# Fitting a minibinder to a Costars domain

On this face of a Costars domain-containing protein from Rhabditida, aromatic rings lie among acidic and basic side chains. A binder has to cover the rings while accommodating charges that are costly to pull out of water. Here an 87-residue helical minibinder meets that problem. All structures and outcomes below are computed predictions, untested by experiment.

The target sequence: MLAQRAGVHVCREILFLCEIINENAEGEEPHKWIKFGKLFYVYAFYSDKLVGMLIRARKYGLVDFEGEMLYQKQDDEKIVTMMMPIAEIRTRMQASGDPKNCVALKGK

The starting binder: PSREERLEELVRRAYELAERFAKYNPELAEEIREEVELAEEGASRSVLMEIIMMLKEAAYDPNLTDEELAAELKDLIDFVKDYIFNQ

Predicted complex (target, then binder):
């Protein structure tokens, strides 16, 4: 139960991060974008785990940003970009059904 | 309304909506109820965030055909966000 809940929580948090980005981003789908400093400020109301979640979201191809890590202040102007529409992210997350593989491959 | 009163309203609304949602996804409805129970004991940031995430999953559940319920779920999400941002 705890292990399964932790995996489900991670998948839900990845989607939540994408939702927060989408709500606060500029530009047009499918590649809306937000400055890291702005995202850090908003996300801090919810969680201290922004950078870890961004790295996970990038691993799934949901977002992109330059560099191995992002540091508050130093990287405030770096751009975090959505890589697909939020509706597609929701669909892929729902279709996965696997807490260890949160995102379904395109077309599945 | 006081912070305690806003939490009580959050909890009451979450239970009501989870009950109405159960026929569309009973497992998710139970998860929501379990997390709301934790919020009653201590509404930490992580518990409130989890409630938002589950409410979003419910609001966008492909089996949810009740548009009024979907709108109420989204309104509750906004209420929880407001509870978090306004001390």
């Amino acid at each position: 139960m705890l292990a399964q809940r932790a995996g489900v929580h991670v998948c839900r948090e990845i989607l939540f991060l994408c939702e927060i980005i989408n709500e606060n981003a500029e530009g047009e789908e499918p590649h809306k974008w937000i400055k890291f400093g702005k995202l850090f400020y908003v996300y801090a109301f919810y969680s201290d785990k922004l950078v870890g979640m961004l790295i996970r979201a990038r691993k799934y191809g949901l977002v992109d940003f330059e560099g191995e890590m992002l540091y508050q202040k130093q990287d405030d102007e770096k751009i975090v970009t959505m890589m697909m529409p939020i509706a597609e992210i929701r669909t892929r997350m729902q279709a996965s059904g696997d807490p260890k593989n949160c995102v379904a491959l395109k077309g599945k | 309304p006081s912070r305690e009163e806003r939490l009580e309203e959050l909890v009451r609304r979450a239970y009501e909506l989870a009950e109405r949602f159960a026929k569309y996804n009973p497992e998710l409805a139970e998860e929501i109820r379990e997390e709301v129970e934790l919020a009653e004991e201590g509404a930490s940031r992580s518990v409130l965030m989890e409630i938002i995430m589950m409410l979003k999953e419910a609001a966008y559940d492909p089996n949810l055909t009740d548009e009024e319920l979907a709108a109420e779920l989204k309104d509750l999400i906004d209420f929880v966000k407001d509870y978090i941002f306004n001390q």

The binder's third helix lays M49, I52 and M53 around target F16, while its fourth sets I84 and F85 against target F45 and Y46. Binder E31, E50 and E57 form salt bridges with target R12. Each variant is made from, and compared with, the best design so far, called the reference.

## Helix 3 and the target's R12

Is M53S+E57D positive, negative or null for predicted affinity? Strongly negative, most likely. In the reference, binder M53 rests on target R12, E13 and F16, and E57 pairs with that same arginine. Both mutations shorten the side chain, and the variant has no reliable docked position. Lost packing and lost reach are both plausible causes.

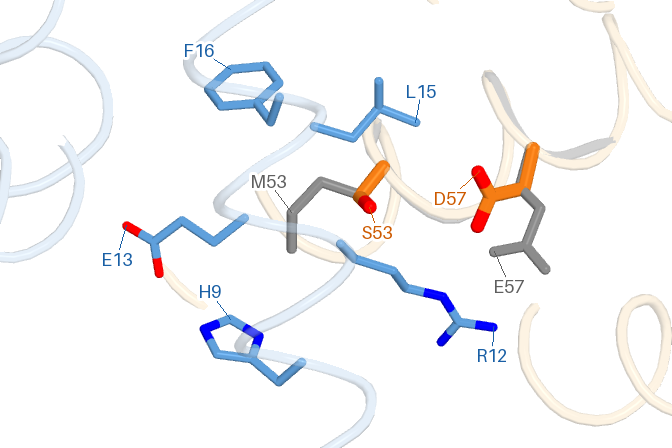
M53S+E57D, laid onto the reference pose near target R12, E13 and F16, with old side chains gray, new ones orange and target residues blue. Only one of the repeated predictions is pictured each time, with dashes for its possible hydrogen bonds; the text counts only contacts that most of the models share.

Would R45E+E50K be expected to bind less well than the reference? Yes, far less well. Binder R45 lies along target F45, Y46 and S47, hydrogen bonds to the backbone of A44 and Y46, and pairs with D48. Binder E50 engages target H9 and R12. Reversing both charges probably turns attraction into repulsion, and no convincing complex emerges.

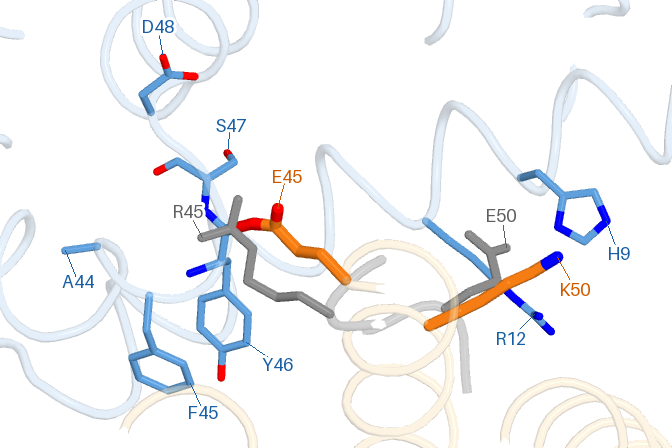
R45E+E50K beside target H9, R12 and the stretch from A44 to D48.

Is the modelled effect of E50D on affinity enhancing, neutral or detrimental? Severely detrimental. Aspartate keeps the charge but is one carbon shorter than the glutamate that hydrogen bonds to target H9 and pairs with R12. The binder's placement becomes uncertain, suggesting that reach matters here as well as charge.

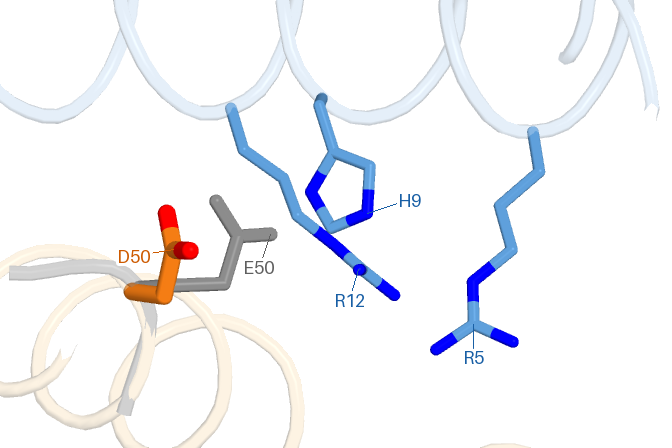
E50D with target R5, H9 and R12.

## Around the edges of the interface

Is K81F likely to gain or lose affinity? It is predicted to lose a great deal. Binder K81, on helix 4, forms a salt bridge with target E23. Phenylalanine cannot do that, and its bulky ring may fit poorly, but without a dependable pose the cause stays unclear.

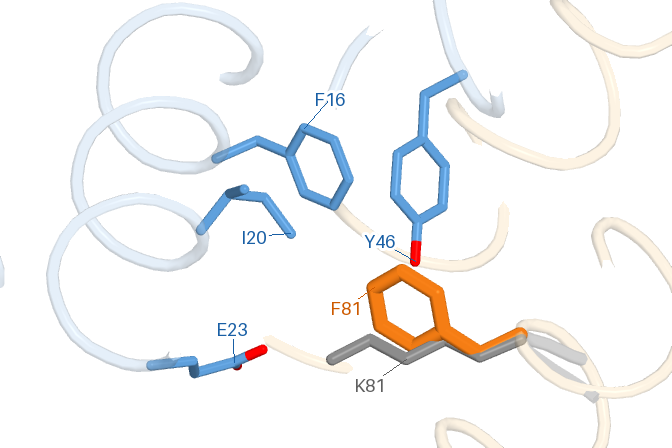
K81F, laid onto the reference pose near target F16, I20, E23 and Y46.

How does E31L rate for predicted affinity? Negative, most likely. From helix 2, binder E31 forms a salt bridge with target R12, whereas leucine only grazes it. The arginine appears to benefit from this acidic partner even with others close by.

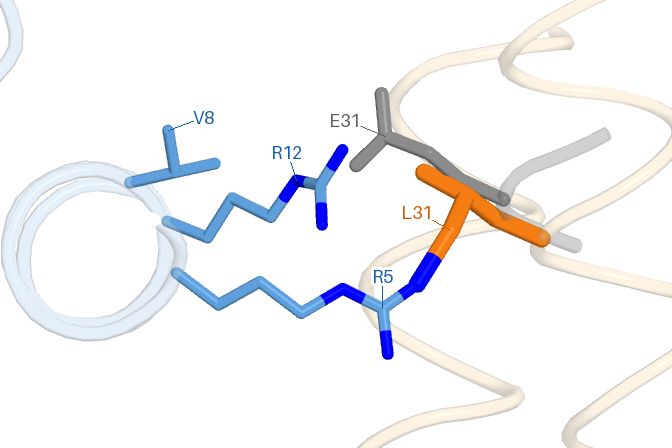
E31L with target R5, V8 and R12.

Would R45V+K81M+F85Y bind less well than the reference? Yes, much less well in the prediction. The mutations remove binder R45's polar contacts and K81's bridge to target E23, and add a hydroxyl to the ring lying against target F45 and Y46. The binder cannot be placed with confidence, and no single mutation can be blamed.

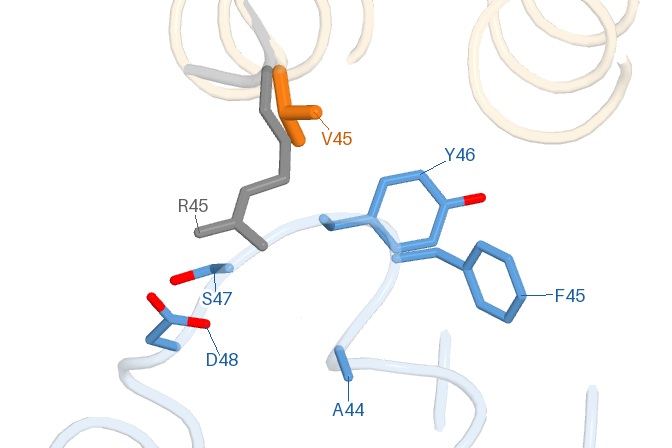
R45V, with its variant laid onto the reference pose beside target A44 through D48.

Does R45N enhance, preserve or weaken computed affinity? It weakens it sharply, leaving no trustworthy bound arrangement. Asparagine can form hydrogen bonds, but it is probably too short to follow arginine along the target backbone, and it has no charge to offer target D48.

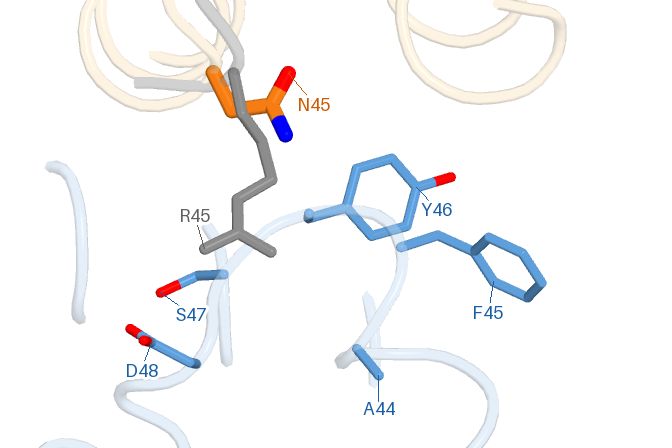
R45N beside target A44, F45, Y46, S47 and D48.

Should E35Q gain or lose affinity? Likely neither, as predicted affinity holds about level. Neither side chain at this helix 2 position keeps a lasting contact with the target. Binder E50 does lose its salt bridge to target R12, hinting that this bridge is only part of what E50 contributes. The starting design remains the reference.

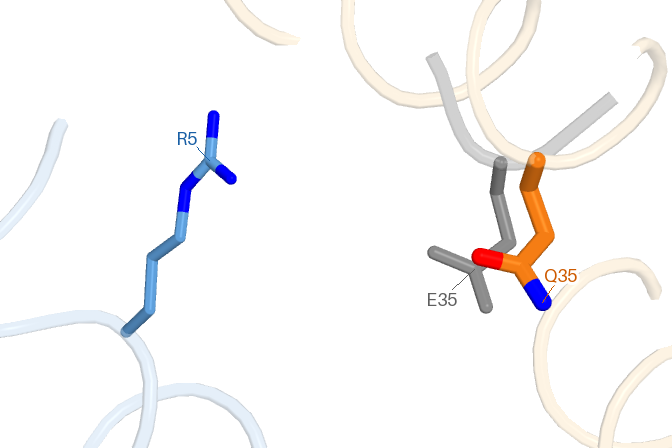
E35Q with target R5.

Is F85K positive, negative or null for modelled affinity? Positive, most likely, and it becomes the reference. The phenylalanine on helix 4 touches target F45 and Y46, while lysine keeps only F45. These contacts do not explain the gain, although lysine may suit an edge position by laying its carbons on a ring and leaving its charge in water.

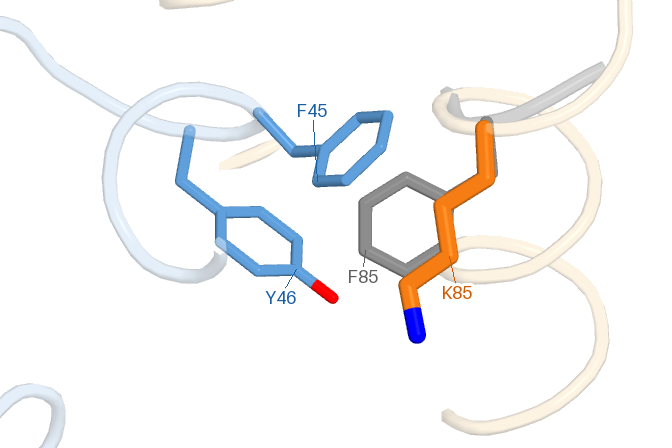
F85K against target F45 and Y46.

Would E50K, added to F85K, bind less well than the new reference? Yes, it is predicted to. Lysine still lies against target H9, but the hydrogen bond and the bridge to target R12 disappear, and binder I52 loses touch with target Y46. A positive charge next to arginine is probably unwelcome.

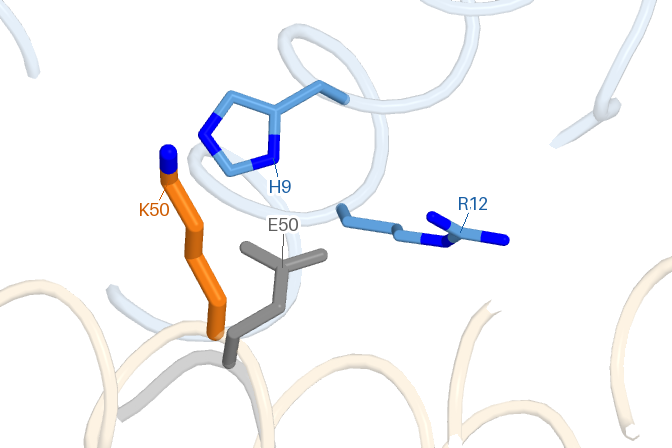
E50K with target H9 and R12.

Is R45L enhancing, neutral or detrimental for expected affinity? Heavily detrimental. Leucine cannot make arginine's hydrogen bonds to the target backbone and merely brushes F45 and Y46. Binder M49, I52 and I84 also lose contact with target S47, Y46 and F45, respectively. The arginine seems to help seat this whole end of the interface.

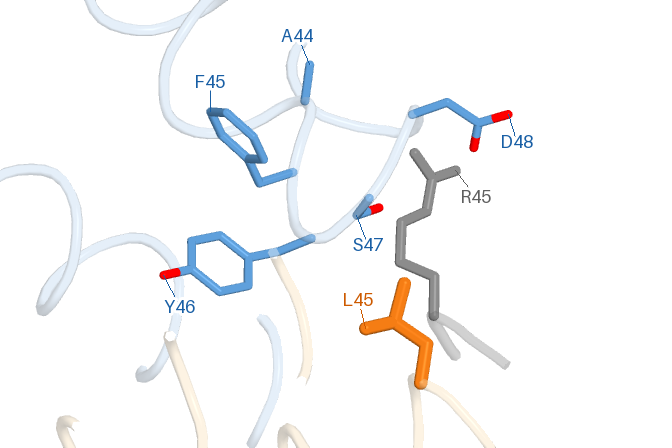
R45L beside target A44 through D48, including F45 and Y46.

Is L28N likely to gain or lose affinity? The prediction is a loss. Binder L28, on helix 2, only skims target R12, and asparagine makes no sustained contact. Elsewhere, binder M53 and M54 pick up target L15 and R12, while binder R45 and M49 give up contacts around target F45 and Y46. The leucine may act indirectly, supporting the arrangement of the binder's helices.

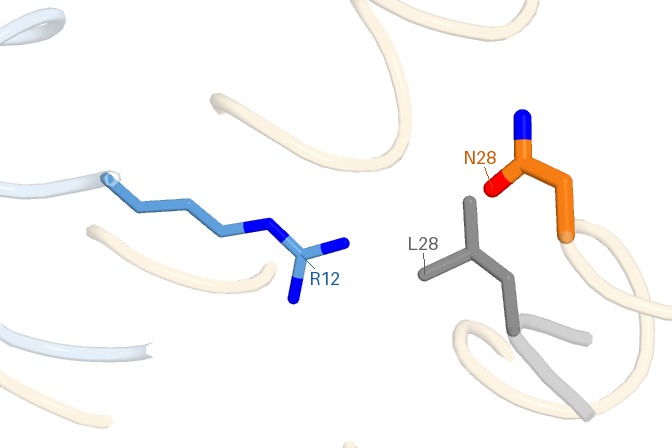
L28N near target R12.

## The surface around target F16 and E19

How does S44G+S46H+K56Y rate for predicted affinity? Strongly positive, most likely, and all three mutations join F85K in the reference. Binder positions 44, in a loop, and 46, on helix 3, hold no steady contact before or after. Binder K56 pairs with target E19 and E23, whereas tyrosine lies on F16 and E19 and hydrogen bonds to E23.

Binder Y60 also gains a hydrogen bond to target R90, though binder R45 and E50 shed some contacts. Covering target F16 is an appealing explanation, but the tyrosine's share cannot be separated from that of its companions.

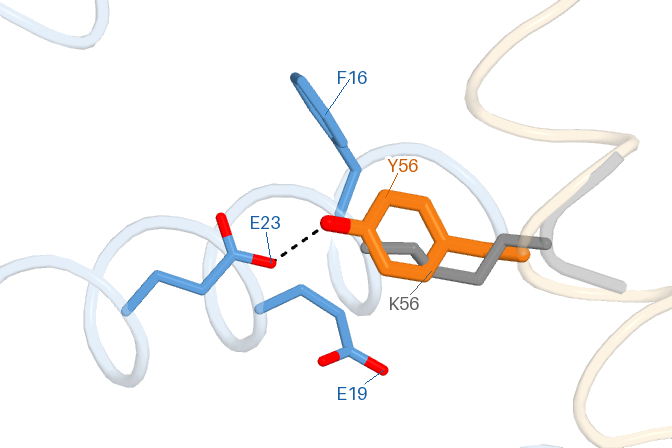
K56Y with target F16, E19 and E23.

Would M53F+K74A be expected to bind less well than this reference? Yes, less well. Phenylalanine keeps methionine's contacts and adds target H9, while position 74 on helix 4 stays out of the interface. However, binder M49 loses target E13 and S47, and binder R45 loses its bond to the target's A44 backbone. The rigid ring may displace its neighbours, although K74A could also contribute.

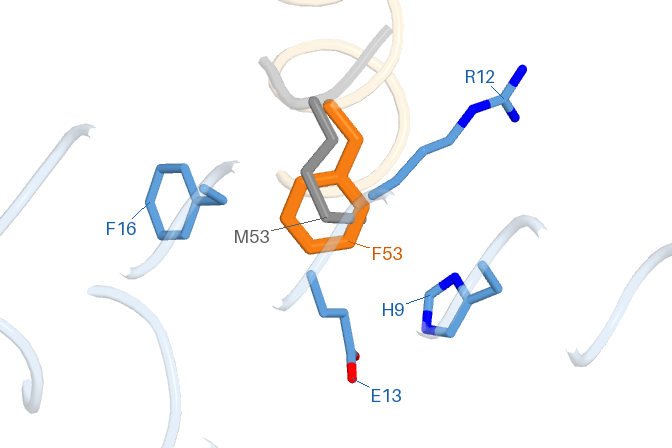
M53F among target H9, R12, E13 and F16.

Is the computed effect of A29V+Y60D on affinity enhancing, neutral or detrimental? Detrimental. Binder Y60 leans on and hydrogen bonds to target R90, and its backbone bonds to Q94. Aspartate gains a salt bridge with R90 but loses the Q94 bond and sits near the target's negative E19. Repulsion may outweigh the new pairing, or A29V, which has no regular target contact, may disturb helix 2.

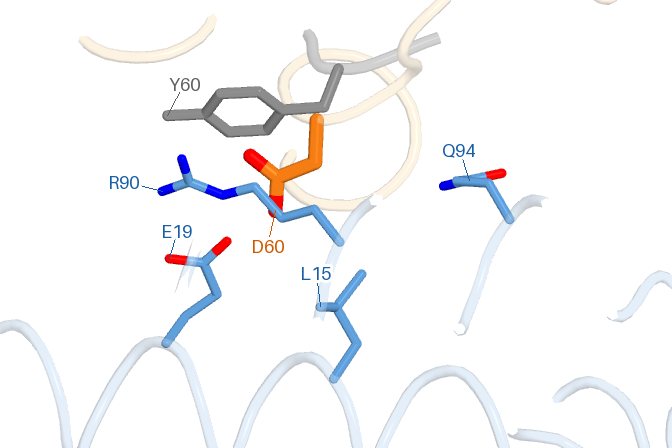
Y60D with target L15, E19, R90 and Q94.

Does Y56I+E57Q stand to gain or lose affinity? Likely neither in the prediction, so the reference stays. Isoleucine retains target F16 but gives up E19 and E23, and glutamine replaces the salt bridge to target R12 with a hydrogen bond. Unless the mutations offset each other, nonpolar contact with F16 may be the main job of binder position 56.

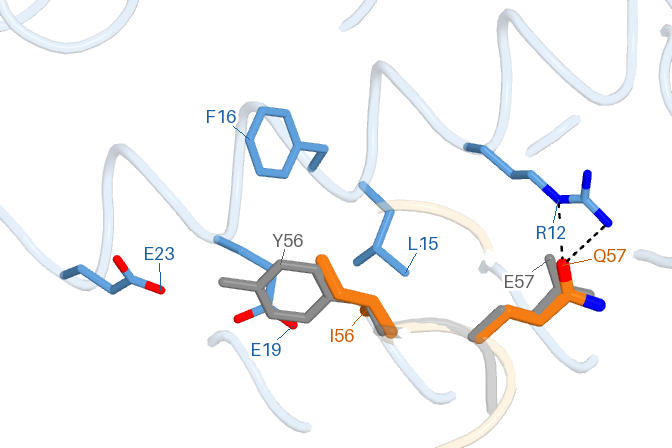
Y56I+E57Q with target R12, L15, F16, E19 and E23.

## From target E23 to F45

Is E37R+K81V positive, negative or null for predicted affinity? Positive, most likely, and both mutations are carried forward. Position 37 on helix 2 has no persistent target contact either way. Binder K81 pairs with target E23 and touches Y46, while valine settles on F45.

The pose shifts too. Binder M49 reaches target F45, and binder E50 and M54 engage target R12, while binder R45 and M49 lose some earlier contacts. Valine may fit where phenylalanine does not, and binder Y56 now offers target E23 a hydrogen bond, but E37R and the changed background prevent a clean comparison.

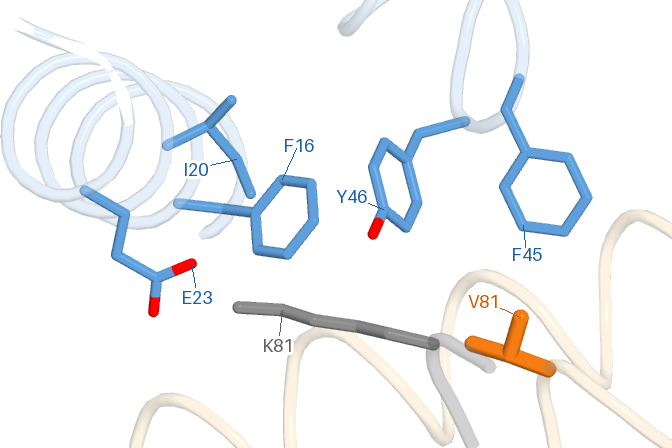
K81V with target F16, I20, E23, F45 and Y46.

Would R45M+Y56K bind less well than the reference? Yes, far less well by prediction, with no credible docking. In the reference, binder R45 hydrogen bonds to the backbone of target F45, and binder Y56 spans target F16, E19, I20 and E23. Methionine's side chain cannot make that bond, and lysine removes the broad ring, so both may contribute.

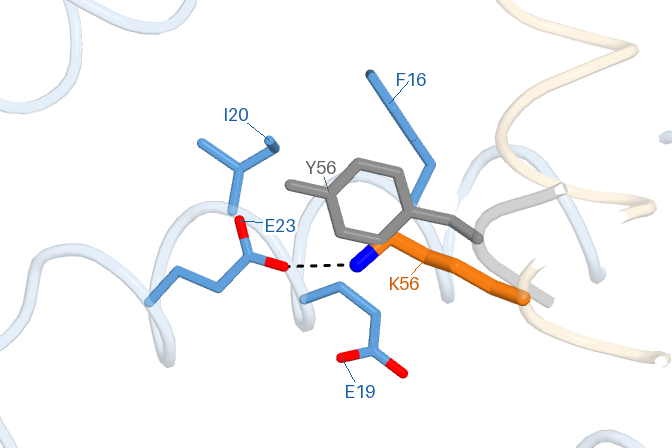
Y56K with target F16, E19, I20 and E23.

## The interface as a whole

The best design carries E37R+S44G+S46H+K56Y+K81V+F85K. It is predicted to bind far better than the start, with a confidently modelled interface.

Its sequence: PSREERLEELVRRAYELAERFAKYNPELAEEIREEVRLAEEGAGRHVLMEIIMMLYEAAYDPNLTDEELAAELKDLIDFVVDYIKNQ

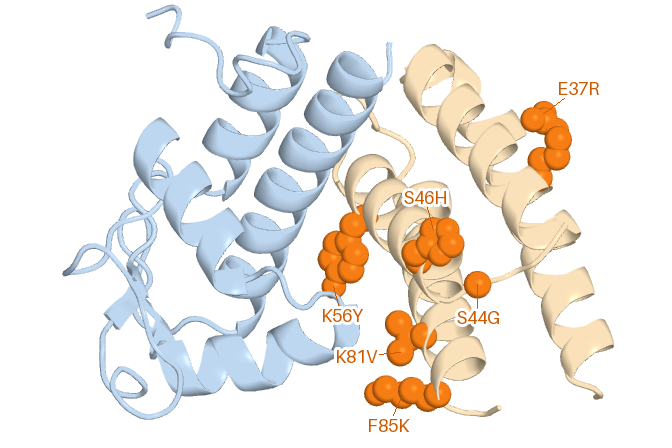
The final complex, with the target pale blue, the binder pale orange and side chains that differ from the start as orange spheres.

The predictions favor a nonpolar centre, with binder M49, I52, M53 and Y56 covering target F16, F45 and Y46. Methionine is preferred at 53, although serine and phenylalanine appear only alongside other mutations. Position 56 seems to want a hydrophobic surface, either tyrosine or, in company with E57Q, isoleucine. On helix 4, binder V81, I84 and K85 gather around target F45, and neither 81 nor 85 appears to benefit from phenylalanine.

Around that centre, they favor polar side chains with enough reach. Binder position 45 wants arginine, bonded to the target backbone, and every variant replacing it fares far worse. Glutamates at binder positions 31 and 50 suit target R12, with E50 also bonding to target H9, while 57 may accept glutamine. Binder Y60 and the loop after it meet target R90 and Q94. The changes to avoid, on these predictions, are replacing binder R45, shortening or reversing E50, making E31 nonpolar, and probably placing an acid at 60 beside target E19.